# Designing a minibinder against a YoeB family toxin

The target was a YoeB family toxin from a type II toxin-antitoxin system of Enterobacterales.

Target sequence: MYYNFDDSEQRTRYRQNKHIEVPQAAMRKYYEWRRLVRDYGHDPKTAAKSVSDANCEKLHGVTDTYSFRITQEHRVIFVKRGNNITVLSVGGHYVRQ

Starting minibinder: SDSETAEIWFRAFDEADELVERYGVDRDEMEDALLELLDRQPVTVEGAKEAAETALAIAQARRAQ

Modelled complex:
Amino acid sequence: MYYNFDDSEQRTRYRQNKHIEVPQAAMRKYYEWRRLVRDYGHDPKTAAKSVSDANCEKLHGVTDTYSFRITQEHRVIFVKRGNNITVLSVGGHYVRQ
Amino acid sequence: SDSETAEIWFRAFDEADELVERYGVDRDEMEDALLELLDRQPVTVEGAKEAAETALAIAQARRAQ
């Protein structure tokens, strides 16, 4: 079973050249993750573990939203609702905690 | 450059998706070729479509083997 995968909002944000610096290593891993999820139908949490050894964390206070570290310093944030996956952010700042 | 990297990669992969659909080339071959190009050469925002077109040529050549 394959997902209805949408990362178009993120593409629009980067065309506006908003203030996020995203290194090539993070973008490479993002597209490796996207291939597994979008093209092979792999579970996004399993794919995050495979690509980046990352655990997906469910964000509280927002509906069906998850975050994982695509690299040590950058995250991917996505919504998963049944078969629909919407990417909200690629390359957000790393967490200092 | 890091300030444009995401835009370059999104544009290149959007074009790659269109080219895969149009020409029916193996998506994995297309994306592998594109990843190699983006890693290896400086690509501008304006050059992102050309990078995808080059990846298409590589994927087509690999299929011909």
């Amino acid at each position: 079973m394959y997902y209805n995968f949408d990362d178009s909002e993120q593409r629009t944000r980067y065309r506006q050249n908003k203030h996020i610096e995203v290194p090539q290593a993070a973008m490479r891993k993002y597209y490796e993750w996207r291939r597994l999820v979008r093209d092979y139908g792999h579970d996004p949490k399993t794919a995050a573990k495979s690509v980046s050894d990352a655990n997906c964390e469910k964000l509280h206070g927002v509906t069906d939203t998850y975050s994982f570290r695509i690299t040590q310093e950058h995250r991917v944030i996505f919504v998963k609702r049944g078969n629909n996956i919407t990417v909200l952010s690629v390359g957000g700042h790393y967490v200092r905690q | 450059s890091d300030s444009e990297t995401a835009e370059i990669w999104f544009r290149a992969f959007d074009e790659a998706d269109e080219l895969v659909e149009r020409y029916g080339v193996d998506r994995d071959e297309m994306e592998d070729a594109l990843l190699e190009l983006l890693d290896r050469q400086p690509v501008t925002v304006e050059g992102a479509k050309e990078a995808a077109e080059t990846a298409l040529a590589i994927a087509q050549a690999r299929r011909a083997q």

Nothing was assayed: all structures and effects on binding were predicted by a model.

## The amino terminus and the region around target Gln24

The first step put aspartate in place of Glu4, in the binder's opening loop, and predicted affinity increased. Neither residue touched the target consistently, so the contacts did not explain the gain. The Asp4 design became the incumbent, the best so far and the basis for further changes.

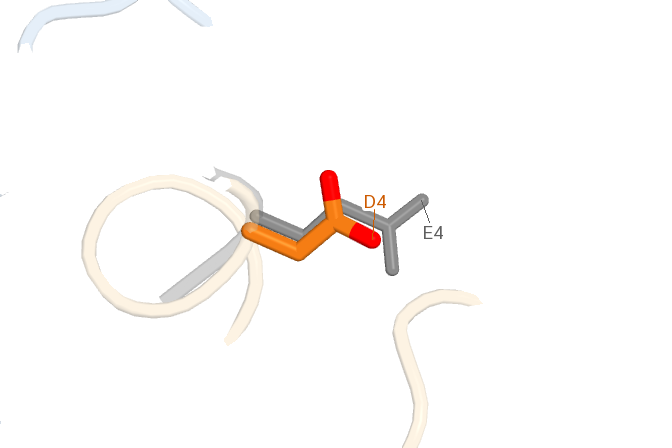
Aspartate in place of Glu4, with no target residue near enough to draw; close-ups show old side chains in gray, new ones in orange and target residues in blue. In every panel, a dashed line is a polar contact in that particular model; the text goes by what most predictions agree on, which may be fewer bonds.

Tryptophan in place of Thr5, at the start of binder helix 1, was predicted to be deleterious. Threonine had packed against target Gln24, and the indole reached target Pro23 as well. However, binder Phe10 lost contact with target Tyr30, suggesting that the bulky ring disturbed the seating of the helix.

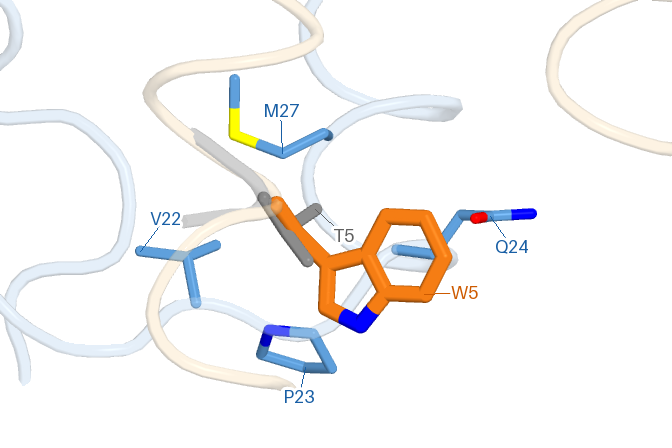
Tryptophan in place of Thr5, with target Val22, Pro23, Gln24 and Met27.

With asparagine in place of Leu38, in binder helix 2, predicted affinity was far lower. Leucine's backbone hydrogen bond with target Gln24 gave way to a glancing contact, while binder Glu7 and Phe10 parted from target Tyr14 and Tyr30, respectively. These distant losses suggested that leucine helped hold the helices in position.

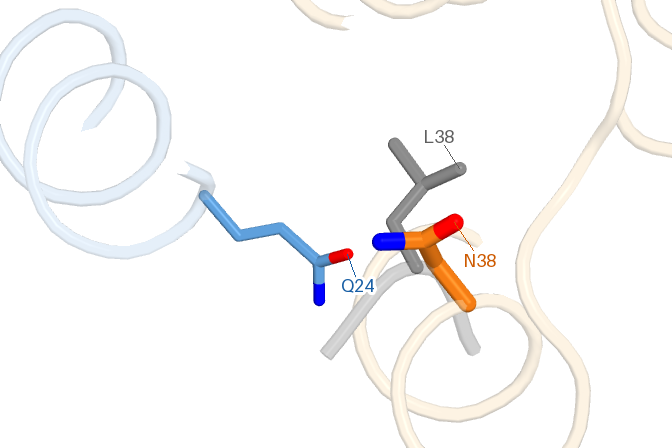
Asparagine in place of Leu38, beside target Gln24.

Serine in place of Thr5 reduced predicted binding. Both residues packed against target Gln24, leaving no obvious explanation, although serine lacks a methyl group and may have buried less surface. Thr5 stayed.

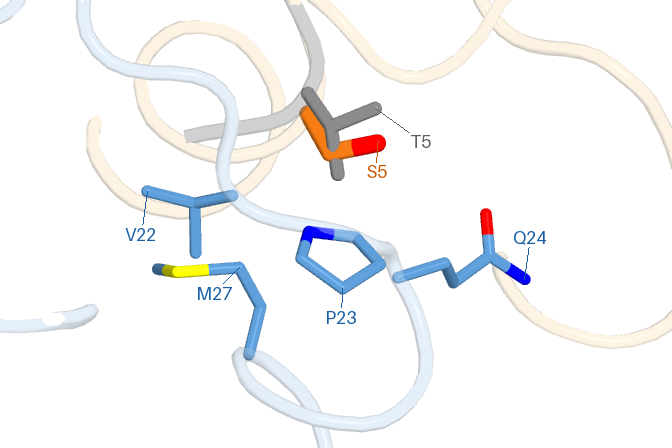
Serine in place of Thr5, with target Val22, Pro23, Gln24 and Met27.

## Acidic residues and the target's arginines

Asparagine in place of Asp28, in binder helix 2, was computed to be unfavorable. The amide kept the hydrogen bond to target Tyr40 but no longer packed against that residue. It also removed a negative charge near target Arg35, which may have added to the cost.

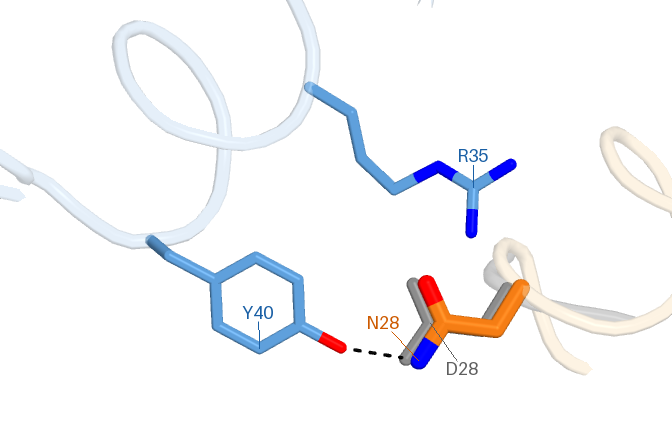
Asparagine in place of Asp28, with target Arg35 and Tyr40.

The next step combined lysine in place of Glu7, glutamine in place of Phe13, aspartate in place of Glu31 and valine in place of Leu38. Predicted affinity decreased sharply, and no reliable complex emerged. In the incumbent, binder Glu7 and Phe13 lay against target Tyr14 and Tyr31, respectively, Glu31 paired with target Arg34, Arg35 and Arg38, and Leu38 bonded to target Gln24. This step alone could not apportion the damage.

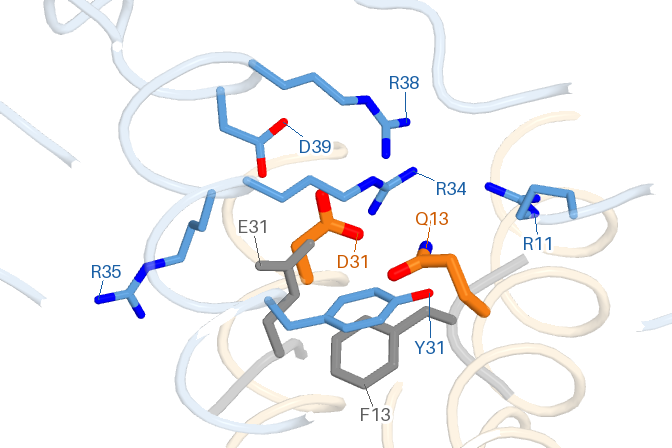
Aspartate in place of Glu31 and glutamine in place of Phe13, with target residues including Tyr31, Arg34, Arg35 and Arg38.

Glutamate in place of Asp17, in binder helix 1, lowered predicted affinity. The salt bridges to target Arg34 and Arg38 survived, but binder Asp28 lost its packing on target Tyr40 and came near the like charge of target Asp39. The extra methylene perhaps preserved the ion pairs at the expense of the neighboring fit.

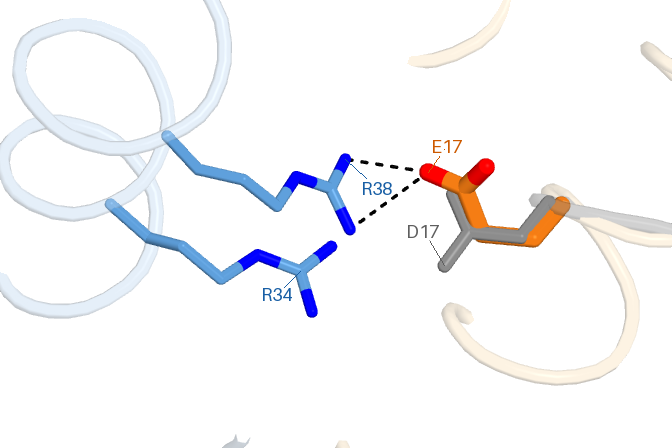
Glutamate in place of Asp17, with target Arg34 and Arg38.

Glutamine in place of Ser3, glycine in place of Asp17, glutamate in place of Asp32 and alanine in place of Asp39 were together predicted to be strongly deleterious. The binder could not be placed with confidence. Its Ser3 had made a backbone hydrogen bond with target His19, and its Asp39 had only grazed target Gln24 and Arg28. Binder Asp17 had paired with target Arg34 and Arg38, and Asp32 with target Arg35. Removing a salt-bridging carboxylate while putting flexible glycine into a helix was a plausible, unisolated cause.

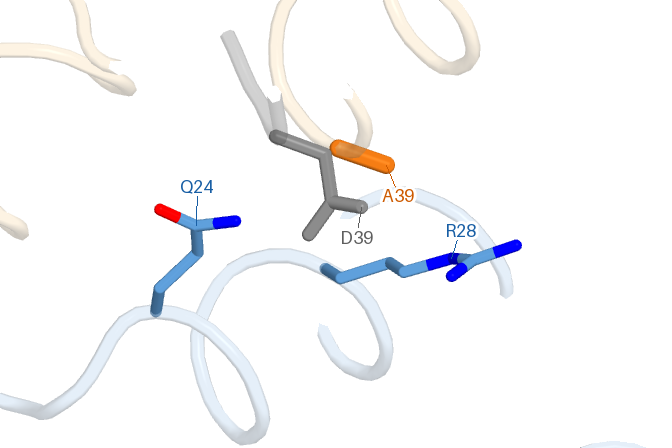
Alanine in place of binder Asp39, with target Gln24 and Arg28.

Predicted binding was reduced with leucine in place of Asp28. Leucine packed against target Arg35 and Tyr40 but could not hydrogen-bond to the tyrosine hydroxyl. Binder Asp39 gained a hydrogen bond to target Gln24, evidently too little to compensate, and the incumbent kept Asp28.

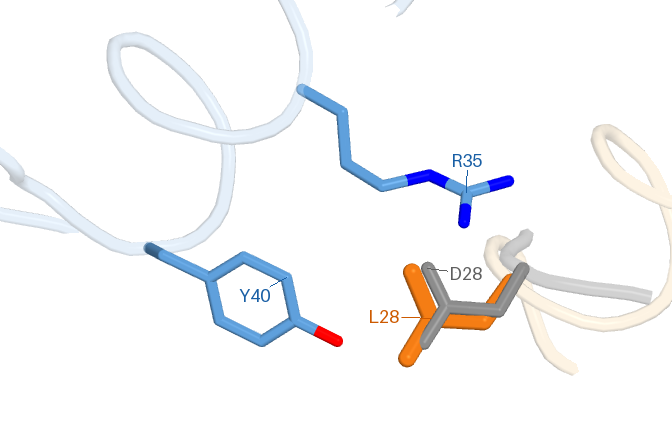
Leucine in place of Asp28, with target Arg35 and Tyr40.

## The aromatic face of helix 1

Isoleucine in place of Trp9 was computed to be highly unfavorable. The indole had spread across target Gln24, Met27, Arg28 and Tyr31, and without it the model found no convincing arrangement. A smaller, branched side chain probably could not cover that surface, despite being hydrophobic.

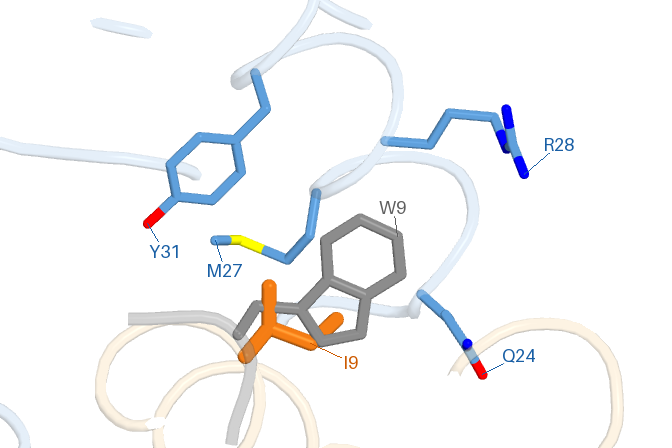
Isoleucine in place of Trp9, with target Gln24, Met27, Arg28 and Tyr31.

Glutamine in place of Phe13, now tried alone, gave a far lower predicted affinity. Phenylalanine had packed against target Tyr31, whereas the polar amide left the binding mode uncertain. This change was therefore sufficient to account for the loss in the earlier combination containing it, though its companions were not thereby shown to be harmless.

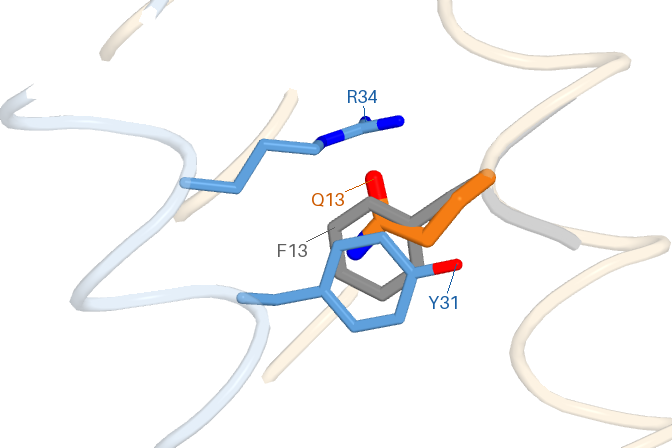
Glutamine in place of Phe13, with target Tyr31 and Arg34.

With tryptophan in place of Phe13, predicted affinity decreased. Packing on target Tyr31 persisted, and binder Asp39 gained a hydrogen bond to target Gln24. Yet binder Ala6 left target Val22, Asp28 stopped packing on target Tyr40, and Leu38 lost its bond to target Gln24. The site seemed to suit an aromatic ring of phenylalanine's size.

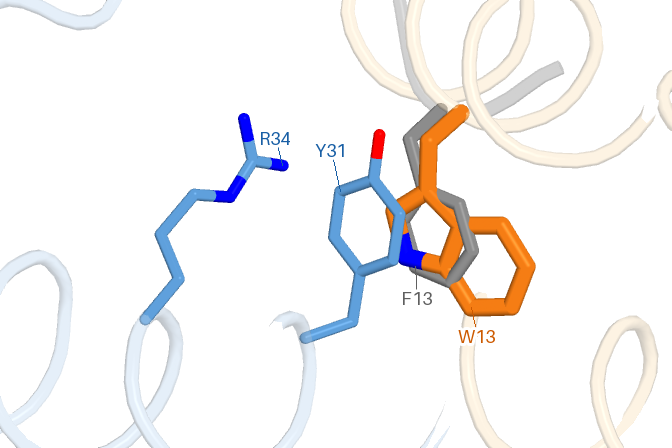
Tryptophan in place of Phe13, with target Tyr31 and Arg34.

Another step introduced tyrosine in place of Phe10, alanine in place of Phe13, valine in place of Leu35 and aspartate in place of Leu38. Predicted binding was greatly reduced, with no dependable docking geometry. Binder Phe10 had nestled among target Gln10, Arg11, Tyr14, Met27, Tyr30, Tyr31 and Val90, where an added hydroxyl might fit poorly. Binder Leu35 had rested on target Arg28. Positions 13 and 38 had already proved sensitive, so the tyrosine could not be judged separately.

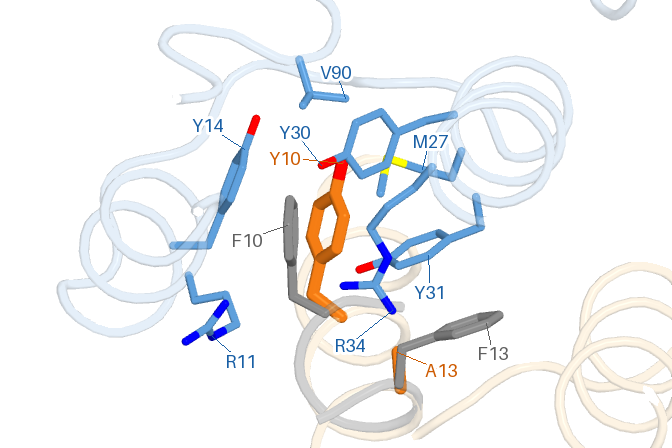
Tyrosine in place of Phe10 and alanine in place of Phe13, laid onto the earlier design's pose, with target residues including Tyr14, Met27, Tyr30 and Tyr31.

Predicted affinity was much lower with phenylalanine in place of Thr5, leucine in place of Trp9, tryptophan in place of Arg27 and glutamine in place of Leu38. The modeled complex was unreliable. Removing binder Arg27 might have eased repulsion from target Arg38, but the other changes all altered residues touching target Gln24. Losing the indole or Leu38 was a likely contributor, given the single changes at those positions.

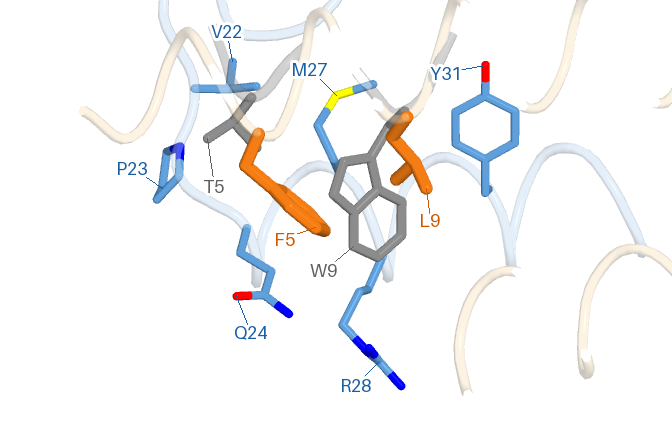
Leucine in place of Trp9 and phenylalanine in place of Thr5, with target residues including Gln24, Met27, Arg28 and Tyr31.

Arginine in place of both Phe10 and Phe13, lysine in place of Arg11 and asparagine in place of Asp14 were jointly computed to be very unfavorable. No well-defined complex was obtained. Binder Arg11 had merely brushed target Arg15, but binder Asp14 had formed salt bridges with target Arg11 and Arg15. The combination removed aromatic packing and made the helix more positive opposite an arginine-rich surface, and either effect could have mattered.

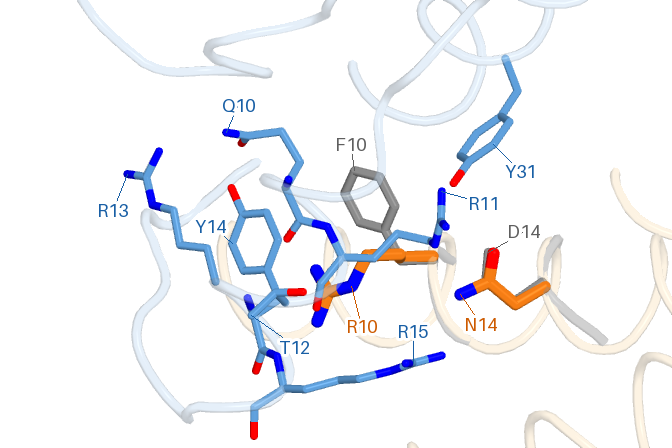
Arginine in place of Phe10 and asparagine in place of Asp14, laid onto the earlier design's pose, with target residues including Arg11, Tyr14, Arg15 and Tyr31.

## Helix 2 and the edges of the interface

Glutamate in place of Asp28 was predicted to be strongly deleterious. It retained the charge and the hydrogen bond to target Tyr40 but lost the packing against it. Of the residues tried here, only aspartate both bonded to and packed on the tyrosine, suggesting a need for precise geometry. The contacts did not explain why glutamate cost so much.

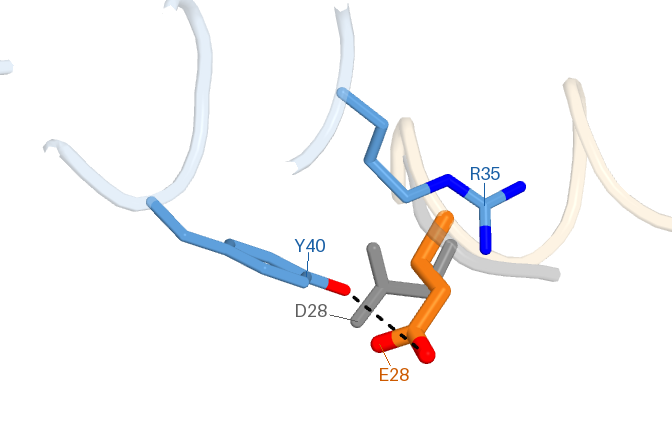
Glutamate in place of Asp28, with target Arg35 and Tyr40.

Glutamine in place of Glu31, in binder helix 2, improved predicted binding. Glutamate had formed salt bridges with target Arg34, Arg35 and Arg38, but also sat near the negative charge of target Asp39. The amide gave up those bridges and hydrogen-bonded to that aspartate. Turning repulsion into attraction apparently outweighed the lost ion pairs, as well as lost packing of binder Glu7 on target Tyr14 and binder Phe10 on target Tyr30. Gln31 joined Asp4 in the incumbent.

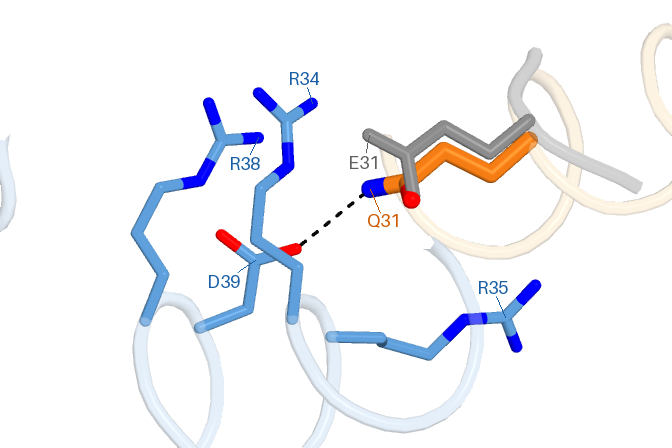
Glutamine in place of Glu31, with target Arg34, Arg35, Arg38 and Asp39.

Proline in place of Thr5, threonine in place of Asp14, alanine in place of Glu15 and phenylalanine in place of Leu35 were together predicted to be beneficial. Proline, which is well tolerated at the start of a helix, packed on target Pro23 as well as Gln24. Binder Thr14 traded a salt bridge and packing with target Arg11 for a hydrogen bond, and position 15 still had no steady partner. Binder Phe35 extended leucine's contact with target Arg28 to Tyr31 and Glu32.

Elsewhere, binder Asp4 now bonded to and packed on target Tyr14, Asp28 gained a backbone hydrogen bond with target Arg35, and Ala6 lost contact with target Val22. Broader packing may have helped, but no single change could be credited. All were carried forward.

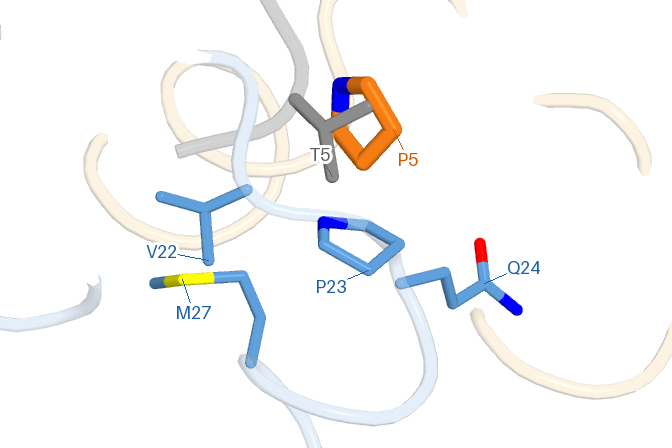
Proline in place of Thr5, with target Val22, Pro23, Gln24 and Met27.

## What the target wants from a binder

The best design carried Asp4, Pro5, Thr14, Ala15, Gln31 and Phe35. Its interface was modeled with confidence, and its predicted affinity was far higher than that of the starting design.

Final sequence: SDSDPAEIWFRAFTAADELVERYGVDRDEMQDALFELLDRQPVTVEGAKEAAETALAIAQARRAQ

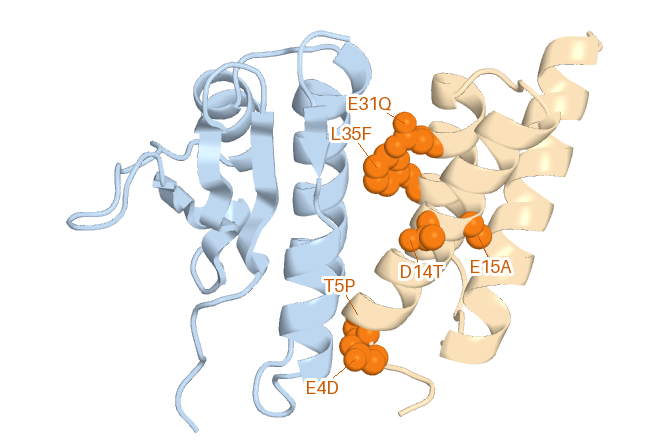
The final complex, with the target in pale blue, the binder in pale orange and side chains that differ from the start as orange spheres.

The predictions favored an aromatic core on binder helix 1: Trp9 across target Gln24, Met27, Arg28 and Tyr31, Phe13 against target Tyr31, and Phe10 beside target Tyr14 and Met27, although Phe10 was never changed alone. They also favored keeping binder Leu38 near target Gln24. Binder Pro5 and Phe35 were supported only as part of a combination.

Around that core, the predictions favored short carboxylates, with binder Asp17 facing target Arg34 and Arg38, and binder Asp28 against target Arg35 and Tyr40. At binder position 31, beside target Asp39, they preferred a neutral hydrogen-bond donor.

The changes they disfavored were shrinking Trp9, making Phe13 polar or larger, making Leu38 polar, putting tryptophan or serine at position 5, and lengthening Asp17 or Asp28. Even on this arginine-rich surface, a negative charge was best avoided directly beside the target's own carboxylate.